Q: One arginine stands out at this site, the only residue there that sits in a helix, amid strands and loops rich in aromatic side chains. The target is DNA topoisomerase IV from Pedobacter, possibly just one domain of it.

Target sequence: MTLKYLVLTIIGLSFFNSVKAQISDCLKFKQGKFNMMYNGKLLVIKRDATHQYEYYDGSTVPNSYSIEWISNCSYTLKPDADNYKRFPNTPKNALITVNIISYSRNTYKIKATSNFSSQILKSEITKIN

The starting design is a 63-residue minibinder: MKKKYKVTDVEVIKTFLGNLAVRAKVDGKGYGPIPIKAKSISEVTQEDIDKAVEEELKIAEKQ

The two are predicted to dock like this:
Amino acid sequence: MTLKYLVLTIIGLSFFNSVKAQISDCLKFKQGKFNMMYNGKLLVIKRDATHQYEYYDGSTVPNSYSIEWISNCSYTLKPDADNYKRFPNTPKNALITVNIISYSRNTYKIKATSNFSSQILKSEITKIN
Amino acid sequence: MKKKYKVTDVEVIKTFLGNLAVRAKVDGKGYGPIPIKAKSISEVTQEDIDKAVEEELKIAEKQ
């Protein structure tokens, strides 16, 4: 019966569509401009391929970090040389690990941990460009 | 000269990275966190705050 073999082919095509959706889940968050509320104030984040710049509460002078994506939906932040120059008491070799734990459209939720504090930061970040 | 400014709502804070910093309003506009050199809140002087605000205004003016 030739019809039975046609059904198997159709099932295989549907399988490829599922893999494609998983690959793009966090790509749109890798770069751009974002808003986050921190301590009741607006934090504006500008992110490119290598750096994240944070402008707190309308400040025009950013806190800057180097950024490295370590998986599809996880990245690290390290204060960069400018940050250490401005804030020399920053913990040496400071590392913040950020995991994107959920997202919807342009908003994502994070869980951030560090090597210098036992505190866990949970927050929501919205991409605006 | 004519560039007197009014500093209000001064707050000494500790950032997420553990740095001492100043937040303040200068003529009603918010600034900070601004780095200060003191190692603890108890060691922060008014001179530390005044110098920090002055330097931040110079940086902001160049932006």

How do they meet?

A: All structures and outcomes here are computed, and none has been checked by experiment. That arginine, target R86, forms a salt bridge with binder E56. The binder's F16 and L17 loop rests against target F116, its strands face target Y56 and F87, and its helix lies on target V61. Each variant is compared with the parent sequence, the best design up to that point.

Q: What does I59F+A60L do in the binder's helix?

A: It is predicted to be deleterious. Binder I59 rested on target V61 and A60 grazed target T60, but the variant has no reliable placement. Added bulk may crowd this edge, though neither mutation is isolated.

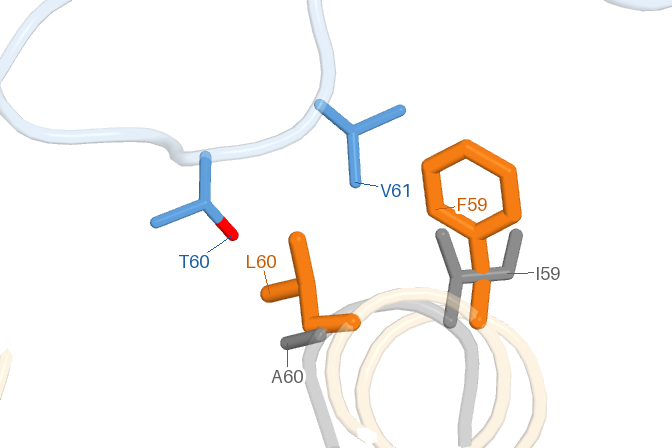
I59F+A60L laid onto the parent's pose near target T60 and V61, with old side chains gray, new ones orange and target residues blue. These views use one predicted model apiece and draw its polar contacts as dashes; the description keeps to bonds found in a majority of the models.

Q: And G30S, in the binder's third strand?

A: The predicted effect is negative. The glycine only brushed target D57, and with serine the binding mode is uncertain. So faint a contact doesn't explain the result.

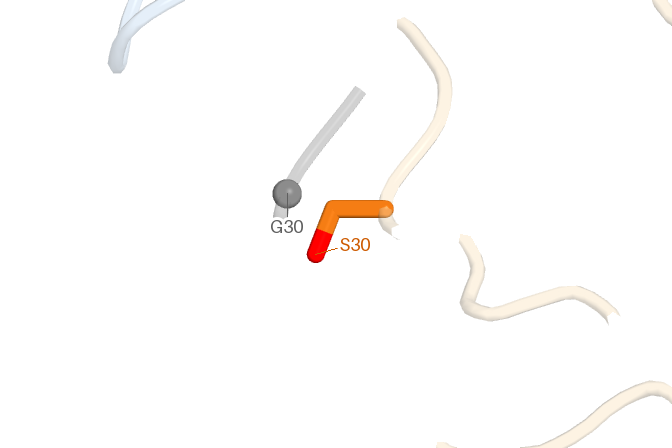
G30S, with no target residue close enough to be drawn.

Q: What about G32S+P33I, further along that strand?

A: This pair is predicted to be deleterious. Binder G32 skimmed target Y56 and S59, while P33 leaned on that tyrosine. No dependable complex emerges, perhaps because the strand has little room for a side chain at 32.

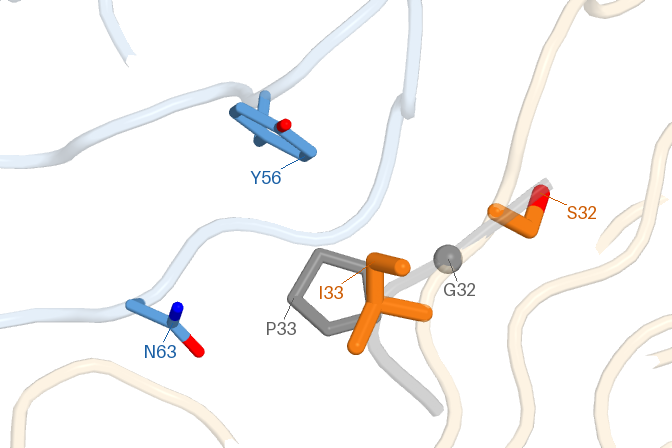
G32S+P33I laid onto the parent's pose beside target Y56 and N63.

Q: How does A21G+E56D fare?

A: Its predicted effect is negative, and its placement is unresolved. Binder A21, in the second strand, hardly reached target F87, whereas helical E56 touched target V61 and paired with target R86. Either mutation could be responsible.

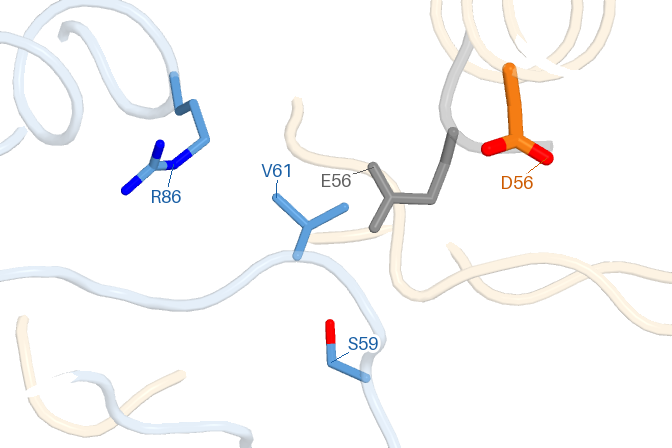
E56D from this pair, near target S59, V61 and R86.

Q: And E56D alone?

A: It is predicted to be deleterious by itself, again without a trustworthy pose. Aspartate keeps the charge but is one carbon shorter, so it plausibly struggles to reach target R86 while covering target V61.

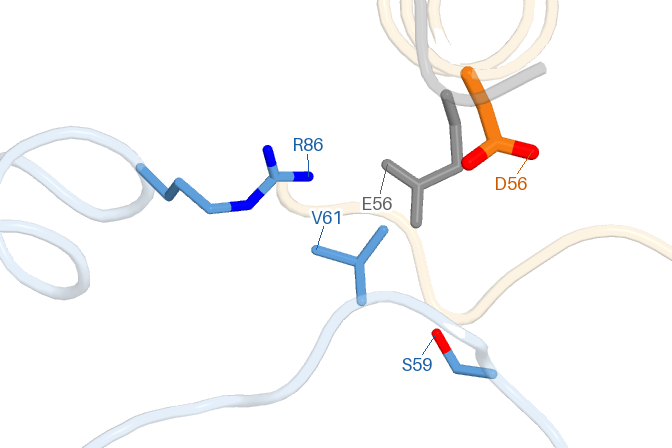
E56D near target S59, V61 and R86.

Q: What happens with L17V in the binder's loop?

A: The predicted effect is negative. Leucine nestled against target P79, T90 and F116, and with valine the complex is poorly defined. The shorter side chain probably underfills this largely nonpolar patch.

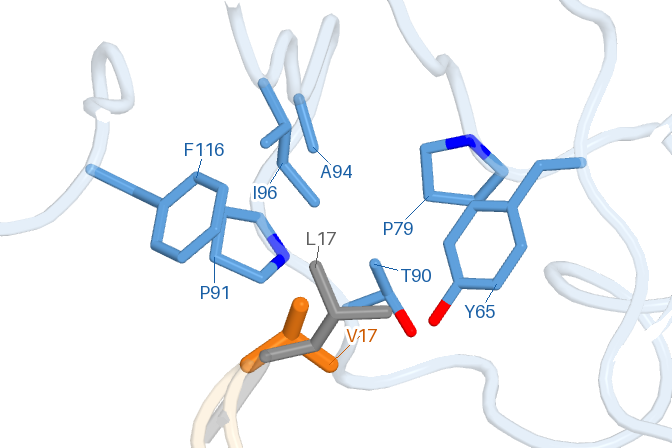
L17V among target Y65, P79, T90, P91, A94, I96 and F116.

Q: What comes of R23Y+I36V?

A: It is predicted to be beneficial and becomes the parent sequence. In the binder's second strand, R23 touched target Y56 and paired with target D57, but sat near the like charge of target K41. Tyrosine lies against both K41 and Y56, and binder E11 gains a salt bridge to K41, although binder N19 loses a hydrogen bond to the target's T90 backbone. Relief of repulsion is a likely reason. Loop position 36 makes no lasting target contact either way, but its contribution isn't separated.

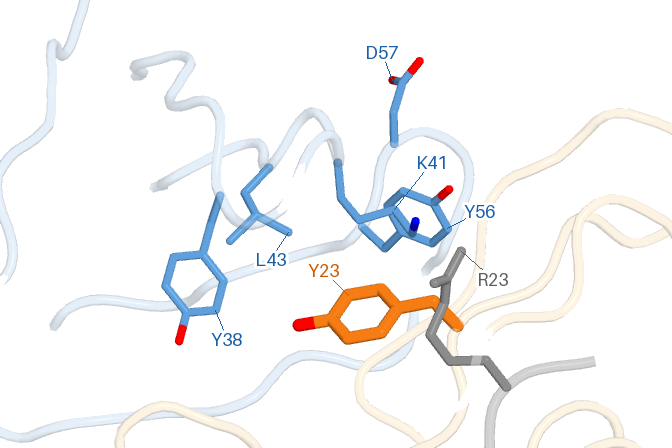
R23Y near target Y38, K41, L43, Y56 and D57.

Q: And Q63M, at the binder's C-terminus?

A: The predicted effect is positive, so it is carried forward. Glutamine touched only target T60, while methionine spreads across T60, V61 and P62. A flexible, nonpolar side chain seems to suit the valine and proline of this target loop.

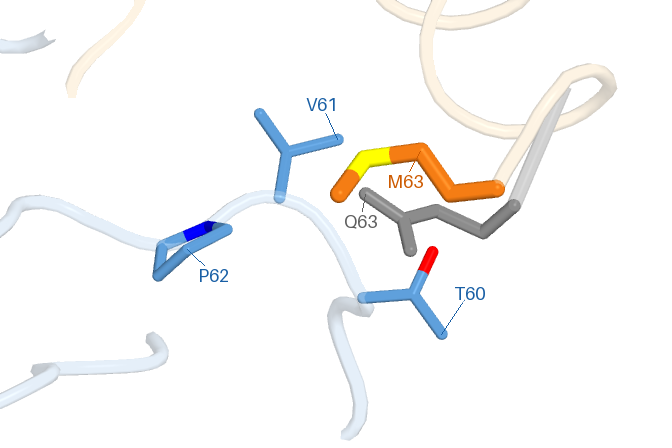
Q63M beside target T60, V61 and P62.

Q: What does Y31W do in the third strand?

A: It is predicted to be deleterious. Tyrosine scarcely met target Y56 and S59. Tryptophan settles on S59, and binder G30 and G32 gain backbone hydrogen bonds to the target, but binder K25 loses its salt bridge with target D57. The contacts don't clearly explain the net loss.

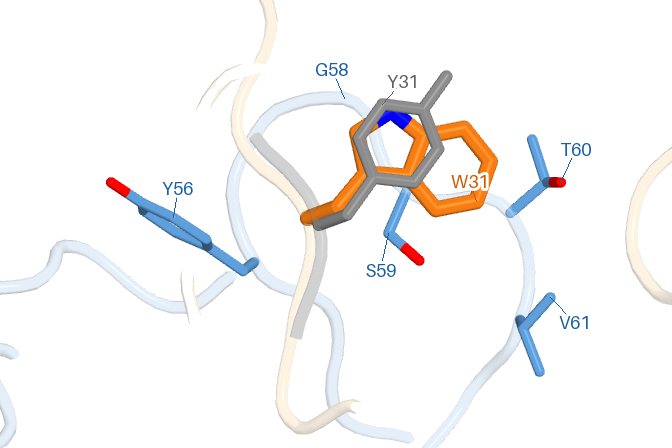
Y31W near target Y56, G58, S59, T60 and V61.

Q: What about I34A in the same strand?

A: The predicted effect is strongly negative, with no credible docking. Binder I34 only grazed target R86 and F87, so direct contact explains little. It may instead support the binder's own fold.

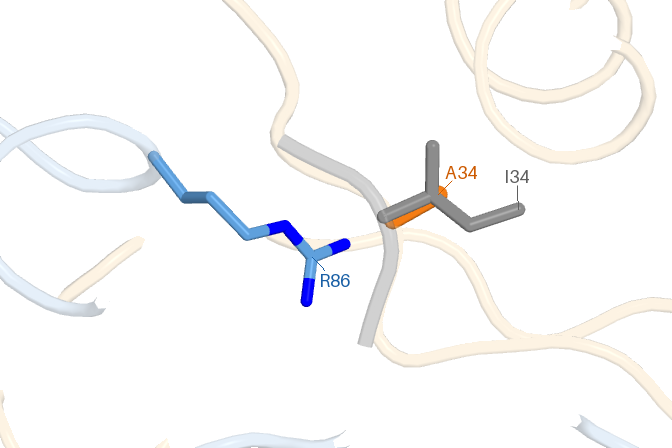
I34A near target R86.

Q: And Y31W+P33M?

A: Together they are predicted to be beneficial, and both enter the parent sequence. Binder P33 touched target N63 and F87. Methionine reaches target Y38, Y56 and F87, and its backbone hydrogen-bonds to target R86. Binder W31 now lies on and hydrogen-bonds to target S59, while the backbones of W31 and G32 pair with target D57 and Y56. Binder K25 again loses its salt bridge. Since Y31W alone was unfavorable, methionine filling the aromatic cluster probably tips the balance, though P33M is never tried alone.

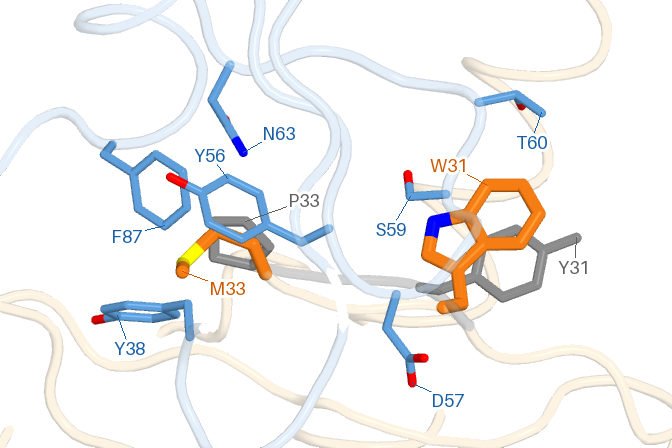
Y31W+P33M among target Y38, Y56, D57, S59, T60, N63 and F87.

Q: How does V12P+I59L turn out?

A: It is predicted to be strongly deleterious. Binder position 12 has no stable target contact before or after, and L59 touches target V61 as isoleucine did. Yet binder F16, Y23 and K29 lose contacts with target S114, D57 and G58, respectively. Proline lacks a backbone NH and may distort the first strand, though the leucine could contribute.

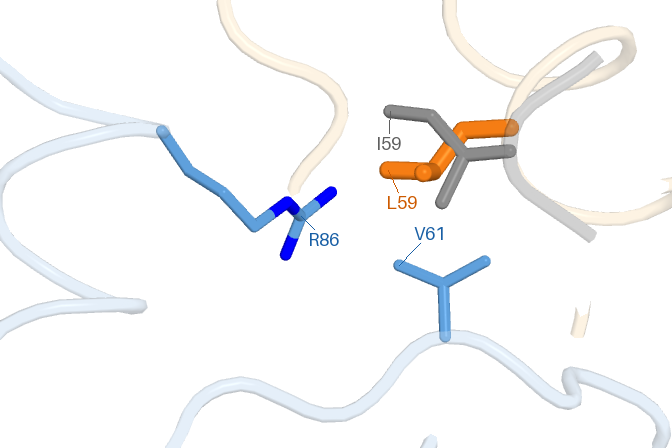
I59L from this pair, near target V61 and R86.

Q: What about Y23R+M33T?

A: A large negative effect is predicted, and the binder has no settled position. Its Y23 covered target K41, Y56 and D57, and its M33 filled the aromatic cluster. Arginine presumably restores the repulsion with K41, while threonine is short and polar for that cluster.

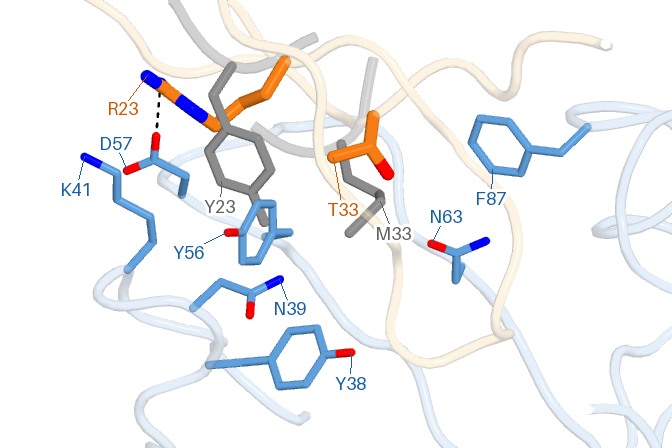
Y23R+M33T near target Y38, N39, K41, Y56, D57, N63 and F87.

Q: And M33I+P35W, both in the third strand?

A: This variant is predicted to be highly deleterious, and the pose shifts. Binder I33 touches target Y56 and S59, giving up methionine's contacts with Y38, R86 and F87. Binder P35 sat on target R86 and F87, whereas tryptophan meets Y56, V61 and F87 and hydrogen-bonds to S59 and the V61 backbone. Meanwhile binder F16 leaves target S114 and F116. The new contacts appear to come at the cost of the overall fit.

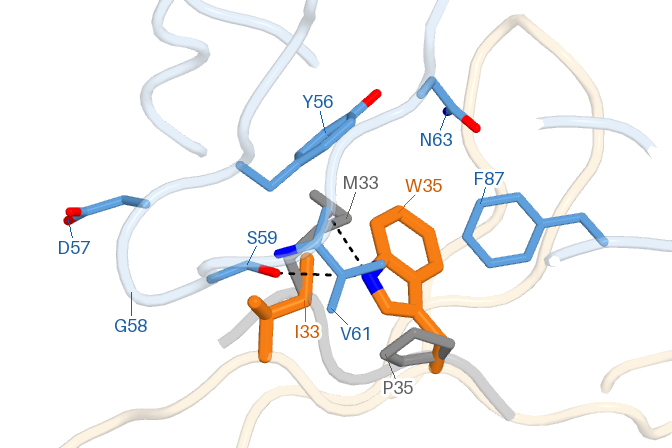
M33I+P35W, with the old binder laid onto the new pose, near target Y56, D57, G58, S59, V61, N63 and F87.

Q: What does G30Y+G32N do?

A: Its predicted effect is strongly negative, leaving the complex undetermined. Binder G30 skirted target D57, G58 and S59, and G32 paired backbones with target Y56. Every variant replacing either glycine fares poorly, suggesting that this stretch needs their small size or backbone freedom.

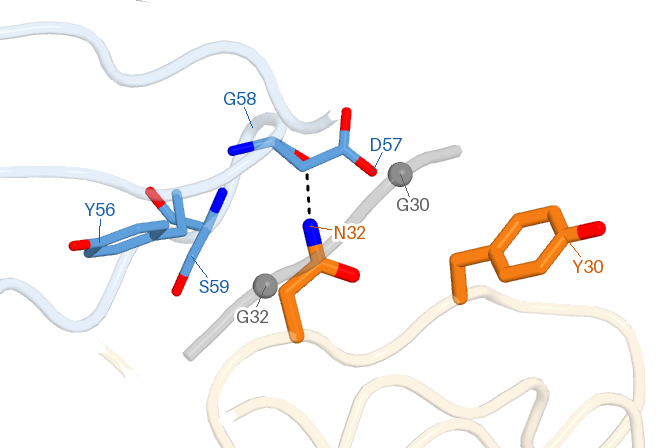
G30Y+G32N beside target Y56, D57, G58 and S59.

Q: What about F16Y+N19V?

A: The pair is predicted to be strongly deleterious. Binder F16 lay among target I96, S114, F116, Q119 and L121. Tyrosine keeps only I96 of these, turning toward target Y38, Y65 and E54, with which it hydrogen-bonds. In the second strand, binder V19 touches target F87, N89 and T90 but cannot make asparagine's hydrogen bond to T90. Binder W31 also loses its hydrogen bonds. The added hydroxyl may draw the ring out of its pocket, but the two effects aren't separated.

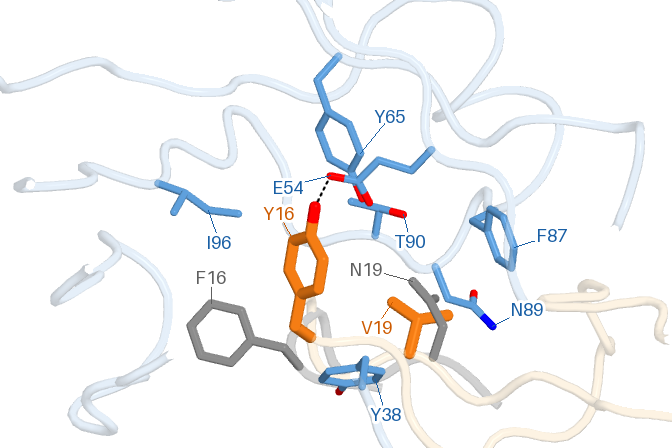
F16Y+N19V near target Y38, E54, Y65, F87, N89, T90 and I96.

Q: And Y23R+M63Q?

A: The predicted effect is large and negative, with no convincing pose. Both positions revert to their starting residues, likely returning a positive charge beside target K41 and weakening the nonpolar cover that binder M63 gave target V61 and P62.

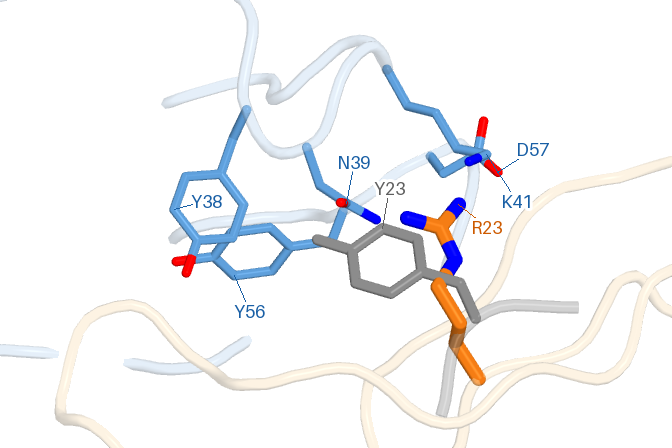
Y23R from this pair, laid onto the parent's pose near target Y38, N39, K41, Y56 and D57.

Q: What happens with W31Q?

A: It is predicted to be deleterious. Tryptophan rested on target S59 and hydrogen-bonded to it and to the D57 backbone, while glutamine only skims target Y56, D57 and S59. Binder K29 and G32 lose hydrogen bonds too. With M33 present, the large ring seems to steady this strand.

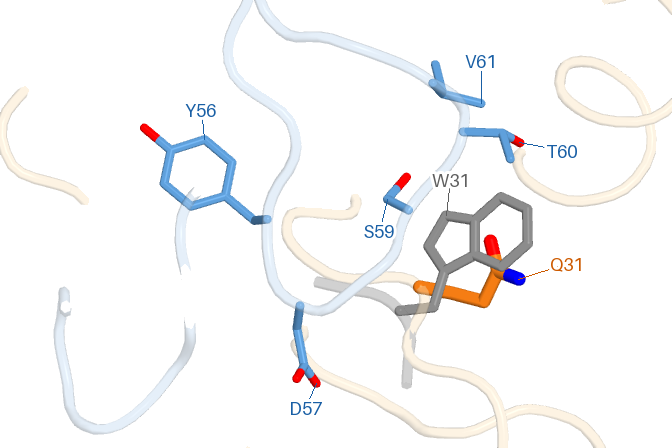
W31Q near target Y56, D57, S59, T60 and V61.

Q: Which design is best overall?

A: The one carrying R23Y+Y31W+P33M+I36V+Q63M. It is predicted to be a large improvement on the start, with a confidently modelled interface.

Final sequence: MKKKYKVTDVEVIKTFLGNLAVYAKVDGKGWGMIPVKAKSISEVTQEDIDKAVEEELKIAEKM

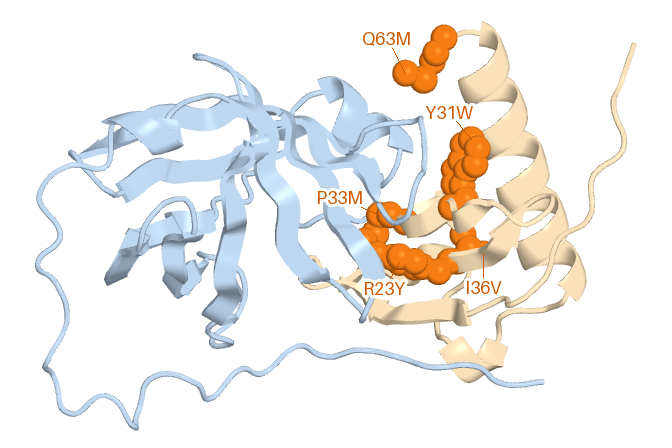
The final complex, with the target pale blue, the binder pale orange and side chains that differ from the start as orange spheres.

Q: So what does this target want from a binder?

A: The predictions favor nonpolar or aromatic cover at several patches: binder F16 and L17 around target F116, Y23 against target K41 and Y56, M33 among target Y38, Y56 and F87, and I59 and M63 on target V61. Binder W31 is favored at target S59 when M33 accompanies it, and compact P35 fits against target R86 and F87.

Among polar contacts, they favor binder glutamates at 11 and 56 opposite target K41 and R86, binder N19 bonding to target T90, and backbone pairing with target Y56 and D57.

They disfavor shortening binder L17, I34 or E56, and replacing G30. On evidence from paired mutations only, they also argue against a positive charge at binder position 23, a side chain at 32, proline at 12, tyrosine at 16, β-branched residues at 33, and extra bulk at 35, 59 or 60.